Fitting a nanobody to a helical face of Cas2

The surface covered by this nanobody lay mostly along one helix of the CRISPR-associated endoribonuclease Cas2 from Streptomyces, where leucines and a methionine sat among charged side chains. Every structure and binding outcome described here came from computation, and none was measured in an experiment.

Target sequence: MDLLLTYDVDTTTPEGRRRLRRVAKLCEGHGIRVQKSVFEIVSDDKNLLMLLGKLDSIVNADCDSIRIYRLPHEGFESVQTLGIAEAQRHRDDLVL

Starting nanobody: QVQLQESGGGLVQPGGSLRLSCAASGFTVSNSAMSWVRQAPGEGREWVSYIAAKRPLLYYARSVKGRFTIARDNVKNTLYLLMDSLKSDDTAVYYCARLEFSEDSDDMISHWGQGTQVTVSS

The two are predicted to dock like this:
């Protein structure tokens, strides 16, 4: 299944900045970073459940936000891109 | 000591309904990440449903979404799986599992029960 994951982690504190790095590192283990806080993930039910559980253990539910969209039938094959989409840095982990 | 005991399985016709129960002891279901996992003979485990420890975060496998509902009763310390519109492909042993997640490990199951058989047959 093709998943689009987006996150917005509160980085106004040192603890929040650490959570952001942990979220980003976890997502890099599951998929490809296509924008600073956006990942494309090809997964199955087990790996999605594992990702959900690990993310839930990292985030602060009072100030962080994660969204995971299960894409329909065509998935990532139907994505339109403009600009430097192919040149997007997989390792843009300096987004703090 | 942590124990999980499933019940409520049985034989049902296609299109029928069942409610599975998982009585927990030694821990609090409301504070634990919990899952239903099923296994048909000769097949691997299939992760059917998940409920997070404290948040209303739910997950359903695509094969059961819209037909199955995971729920818990904090007073009875019991996890449920409400199964509607059952199909022959739902035939399996259903296990209740307590999950623990670690960034360092892919082993998610900390405890699980003995299972309850669900058979969907005309």

Residues are numbered sequentially along each chain, not by an antibody scheme. Of the binder's three variable loops, CDR2 and CDR3 met the target at the outset, along with part of the supporting framework. Each trial introduced one or more mutations into the running best and was compared with it.

Trial 1 modeled Y to F at position 59, in CDR2, and the mutation appeared to enhance binding. The tyrosine had hydrogen-bonded to target D45 and rested against D45, L48, L52 and R70. Phenylalanine, which lacks the hydroxyl, gave up that bond and the R70 contact but added target L49. Binder R62 also gained contact with target M1, plus a salt bridge and a backbone hydrogen bond to D45. A purely nonpolar ring probably suited this leucine-rich patch, and the variant became the running best.

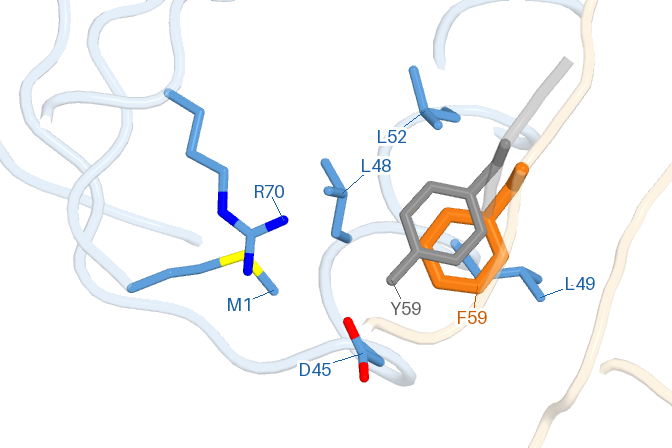
Y to F at position 59, with the old side chain in gray, the new one in orange, and target M1, D45, L48, L49, L52 and R70 in blue. Throughout, dashed lines are the polar contacts of just the one model drawn; the text counts only contacts that most of the models share.

With S to A at position 105, in CDR3, predicted binding went down sharply in trial 2. The serine had made a backbone hydrogen bond to target K54, whereas the variant could not be placed on the target with confidence. Alanine keeps the same backbone groups, so that contact alone did not explain the loss.

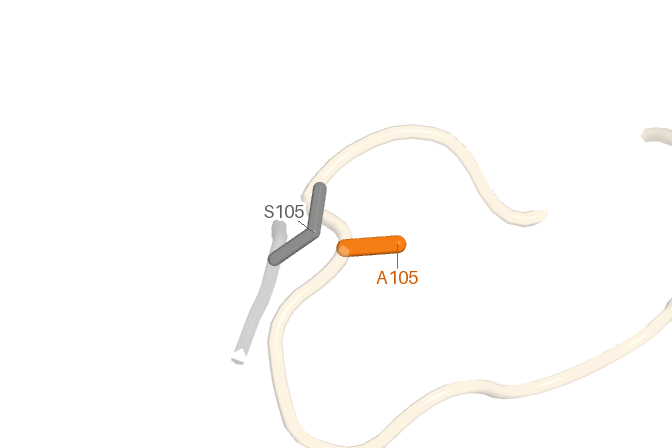
S to A at position 105, with no target residue near enough to draw.

Trial 3 set D to P at position 106 against the running best, and the predicted advantage lay heavily with the running best. This CDR3 aspartate had formed a salt bridge with target K54 and leaned on M50. Proline only grazed M50, and binder S102 lost its backbone hydrogen bond to target K54. Both the missing charge and proline's constrained backbone may have contributed.

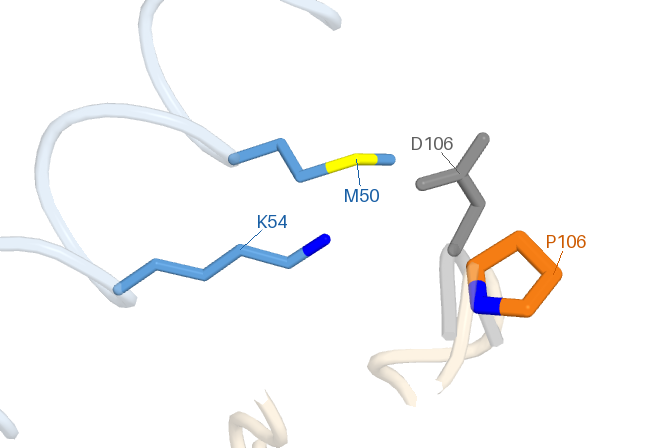
D to P at position 106, beside target M50 and K54.

In trial 4, calculations indicated that D to E at position 107 was roughly neutral toward complex formation. Neither acid held a lasting contact with the target from this CDR3 position, so the longer side chain presumably had little to gain or disturb. The mutation was not kept.

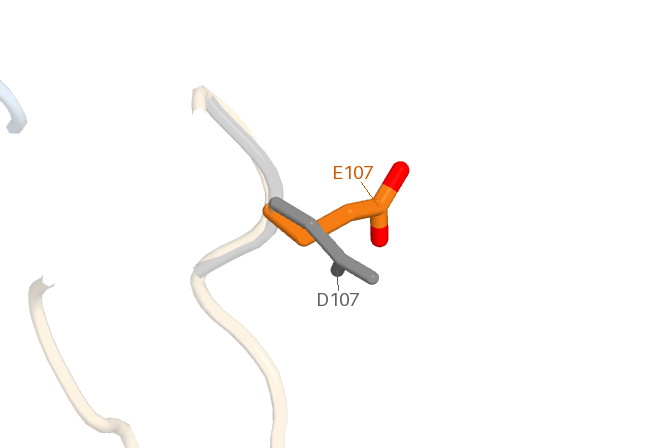
D to E at position 107, with no target residue within drawing range.

Per the model, F to E at position 101 in trial 5 probably lowered affinity a great deal. The CDR3 phenylalanine had lain across target L49, G53 and K54, and no reliable arrangement of the complex emerged with glutamate. A likely reason was the cost of replacing a broad nonpolar ring with a charged group that prefers water.

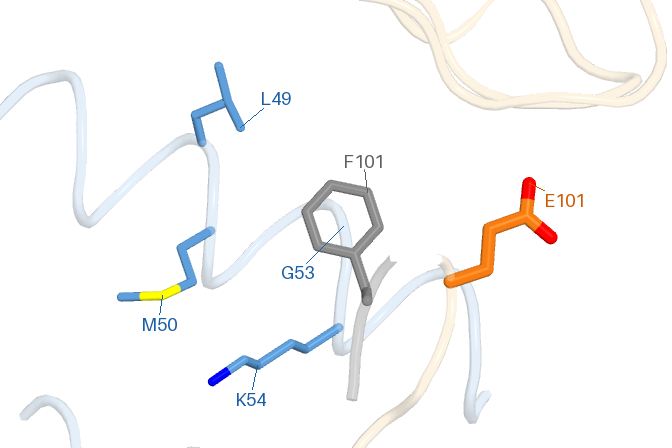
E replacing F at position 101, with the variant laid onto the earlier pose beside target L49, M50, G53 and K54.

The computed verdict on trial 6, S to D at position 102 in CDR3, was essentially unchanged binding. The serine's backbone hydrogen bond to target K54 gave way to a glancing contact, suggesting that this bond was dispensable. The running best retained its serine.

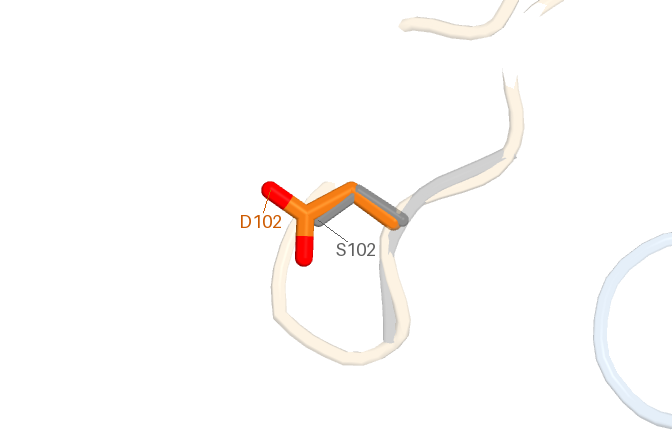
S to D at position 102, with no target residue close enough to appear.

Trial 7 modeled L to D at position 57, in CDR2, which appeared to impair binding severely. The leucine had rested against target D56, so its replacement brought one negative charge close to another. Binder S102 also lost its bond to target K54, but in light of the previous trial, repulsion was the likelier cause.

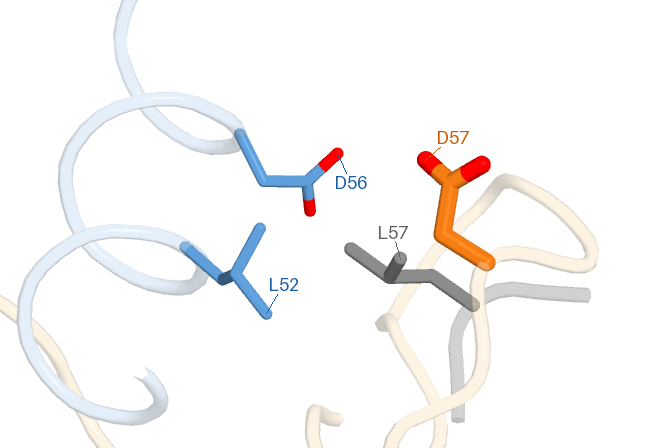
L to D at position 57, beside target L52 and D56.

Trial 8 combined T to S at position 28, A to Q at position 33 and F to Y at position 59, and predicted binding fell steeply. In CDR1, position 28 had no stable target contact before or after, while Q33 made new hydrogen bonds to target D56, S57 and the backbone of G53. Binder Y59 regained its bond to target D45 but left L49. Among other shifts, binder R55 lost a salt bridge to target D56, and binder L57 lost contact with that same residue. Restoring the tyrosine plausibly hurt, but the loss could not be assigned to one mutation.

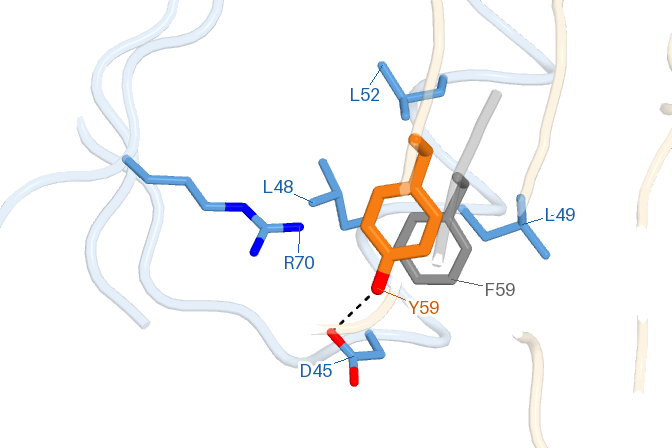
F to Y at position 59, among target D45, L48, L49, L52 and R70.

When trial 9 compared F to W at position 101 with the running best, the prediction favored the running best. Tryptophan still covered target L49 and G53 but exchanged K54 for M50. Binder M108 lost contact with target K46 and L49, and the bond from binder S102 disappeared. The larger ring seemed to unsettle its CDR3 neighbors.

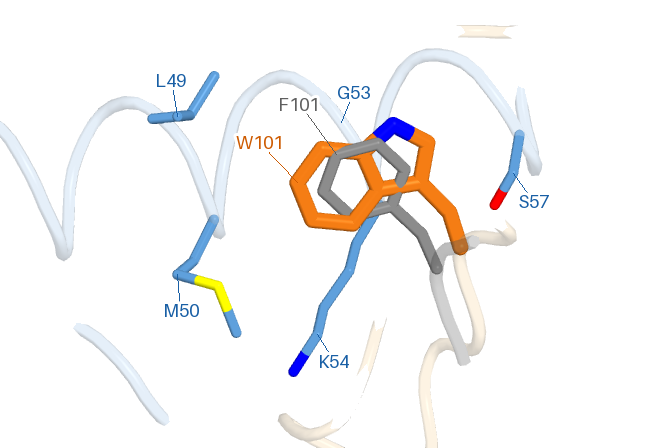
F to W at position 101, beside target L49, M50, G53, K54 and S57.

Calculations for trial 10 indicated that F to N at position 59 strongly disfavored complex formation. The ring had spanned target D45, L48, L49 and L52, whereas the small, polar asparagine reached only L52. Binder M108 also parted from target K46. Together with the first trial, this pointed to a need for nonpolar bulk at position 59.

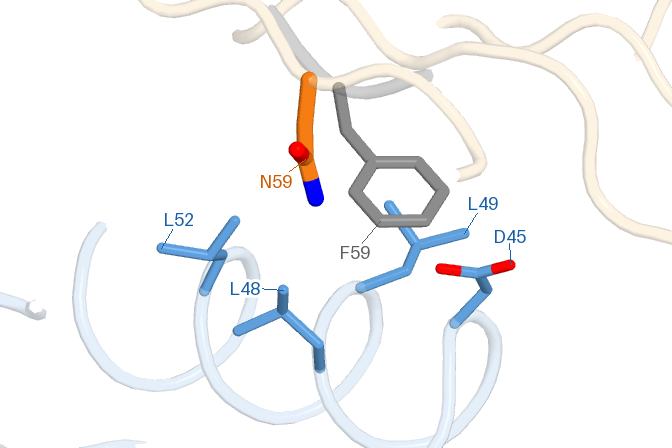
F to N at position 59, facing target D45, L48, L49 and L52.

Trial 11 joined F to Y at position 59, S to D at position 102 and S to A at position 105, which per the model probably lowered affinity greatly. Binder Y59 hydrogen-bonded to target D45 while binder R62 lost its salt bridge and backbone bond there, hinting at competition for that acid. Binder D102 merely brushed target K54, and binder A105 kept the backbone bond to it. The tyrosine and the alanine had each been unfavorable in single comparisons, so either or both could have been responsible.

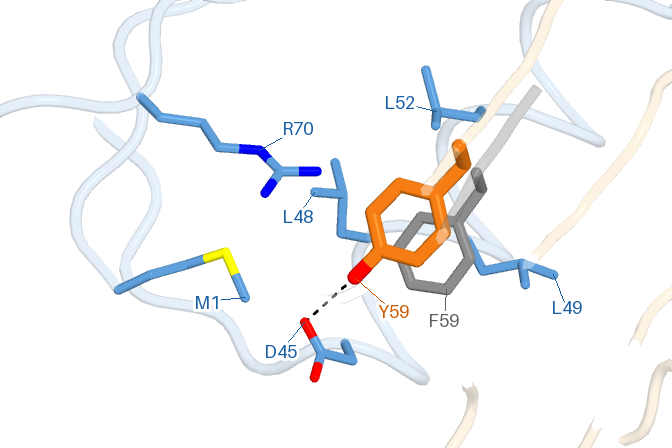
F to Y at position 59, with target M1, D45, L48, L49, L52 and R70.

The computed verdict on trial 12, R to I at position 55 in CDR2, was reduced binding. The arginine's salt bridge to target D56 was replaced by a backbone hydrogen bond and by packing against target D56, V59 and A61. Binder A53 and K54 also gained backbone bonds to target D56. These gains apparently did not repay the lost charge pair and the contacts surrendered by binder L57 and R62.

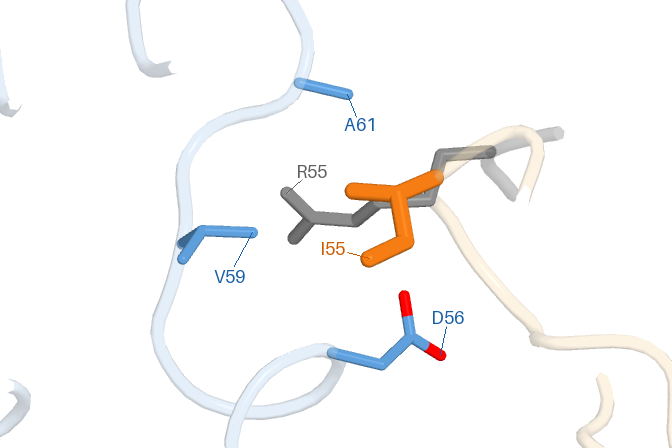
R to I at position 55, with the old binder laid onto the new pose beside target D56, V59 and A61.

Trial 13 modeled E to N at position 103, in CDR3, and binding appeared greatly impaired. The glutamate had formed a salt bridge with target R22 and lain against R22 and I58. Asparagine, shorter and uncharged, made only a faint contact with target K54. Losing a negative charge near these basic residues was a plausible cause.

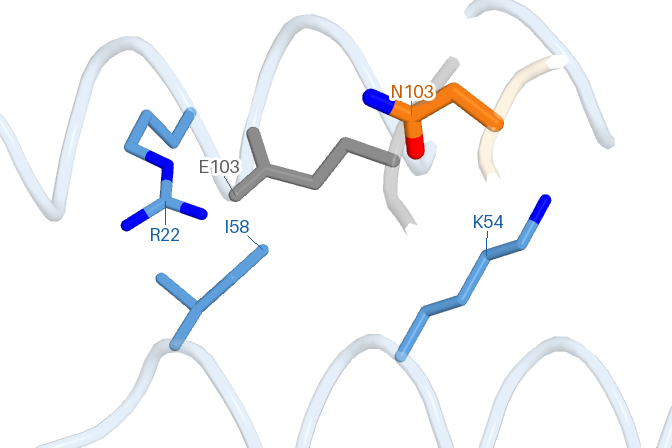
E to N at position 103, near target R22, K54 and I58.

With A to Q at position 33, R to L at position 55 and M to P at position 108, predicted binding went up in trial 14. Where the CDR1 alanine had made no lasting contact, Q33 rested on target D56 and hydrogen-bonded to S57 and the backbone of G53. In CDR2, L55 traded the salt bridge with target D56 for a backbone bond and settled against the nonpolar target residues V59 and A61. In CDR3, P108 kept the methionine's contact with target M50 but not those with K46 and L49.

Nearby, binder Y50 gained target L52 and G53, and binder A52 met target D56, while binder L57 left D56 and binder F59 left L52. Glutamine at 33 and a nonpolar residue at 55 had each appeared in a losing variant, so the benefit may have depended on the combination, and no single mutation could be credited. All three were carried forward in the new running best.

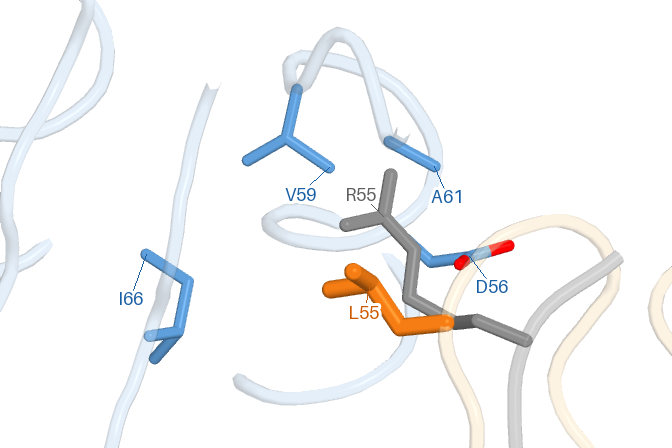
R to L at position 55, with the old binder laid onto the new pose beside target D56, V59, A61 and I66.

Trial 15 set A to K at position 52, in CDR2, against this new running best, which held a large predicted advantage. The lysine added a salt bridge to the alanine's contact with target D56, and CDR3 gained contacts too. However, binder Q33 lost its hold on target G53, D56 and S57. The long side chain probably crowded out the glutamine, costing more than the charge pair supplied.

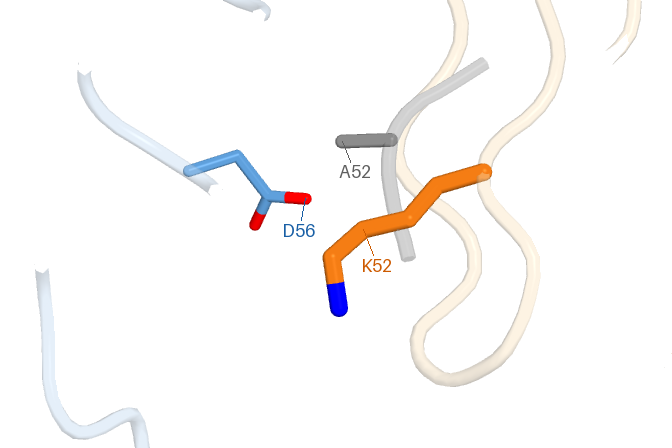
A to K at position 52, next to target D56.

In trial 16, calculations indicated that E to D at position 103 was about neutral toward complex formation. The shorter acid lost the salt bridge to target R22 and only skimmed R22 and K54. Since the similarly sized asparagine had fared so poorly, albeit in an earlier design, negative charge may have mattered more here than a direct bridge. The glutamate was retained.

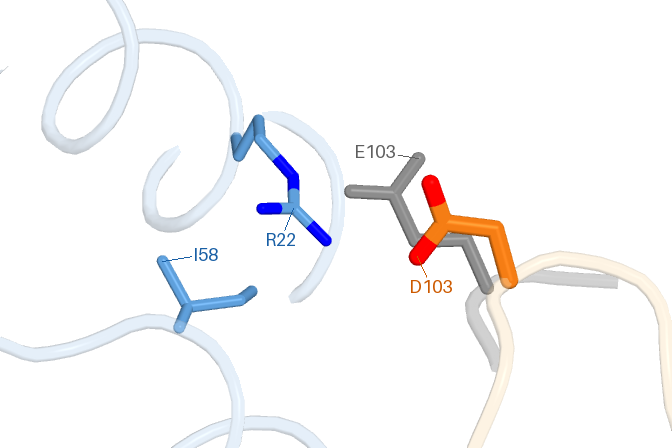
E to D at position 103, near target R22 and I58.

The best design overall was that of trial 14, carrying A to Q at position 33, R to L at position 55, Y to F at position 59 and M to P at position 108. It was predicted to bind far better than the starting nanobody, with moderate confidence in the modeled interface.

Final nanobody: QVQLQESGGGLVQPGGSLRLSCAASGFTVSNSQMSWVRQAPGEGREWVSYIAAKLPLLFYARSVKGRFTIARDNVKNTLYLLMDSLKSDDTAVYYCARLEFSEDSDDPISHWGQGTQVTVSS

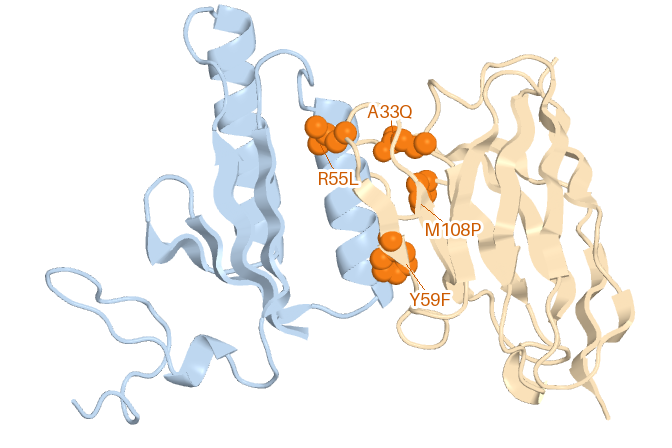
The whole final complex, with the target in pale blue, the binder in pale orange and the side chains that differ from the start as orange spheres.

For this target, the predictions favored nonpolar rings over the helix: binder F59 on target L48 and L49, and binder F101 on target L49, M50, G53 and K54. Binder W47 and Y50 shared this patch but were never varied. Around target D56, the favored arrangement was a hydrogen-bonding Q33, a small A52 and a nonpolar L55, with Q33 and L55 supported only as a set with P108. In CDR3, the predictions also favored an acid at position 103 near target R22, serine at 105 and aspartate at 106, while positions 102 and 107 tolerated the acids tried.

The predictions argued against adding polarity at binder position 59, putting an acid or a larger ring at 101, placing an acid at 57 opposite target D56, and removing the negative charge at 103 or replacing it with proline at 106. They also disfavored a long lysine at 52, even though it formed a new salt bridge.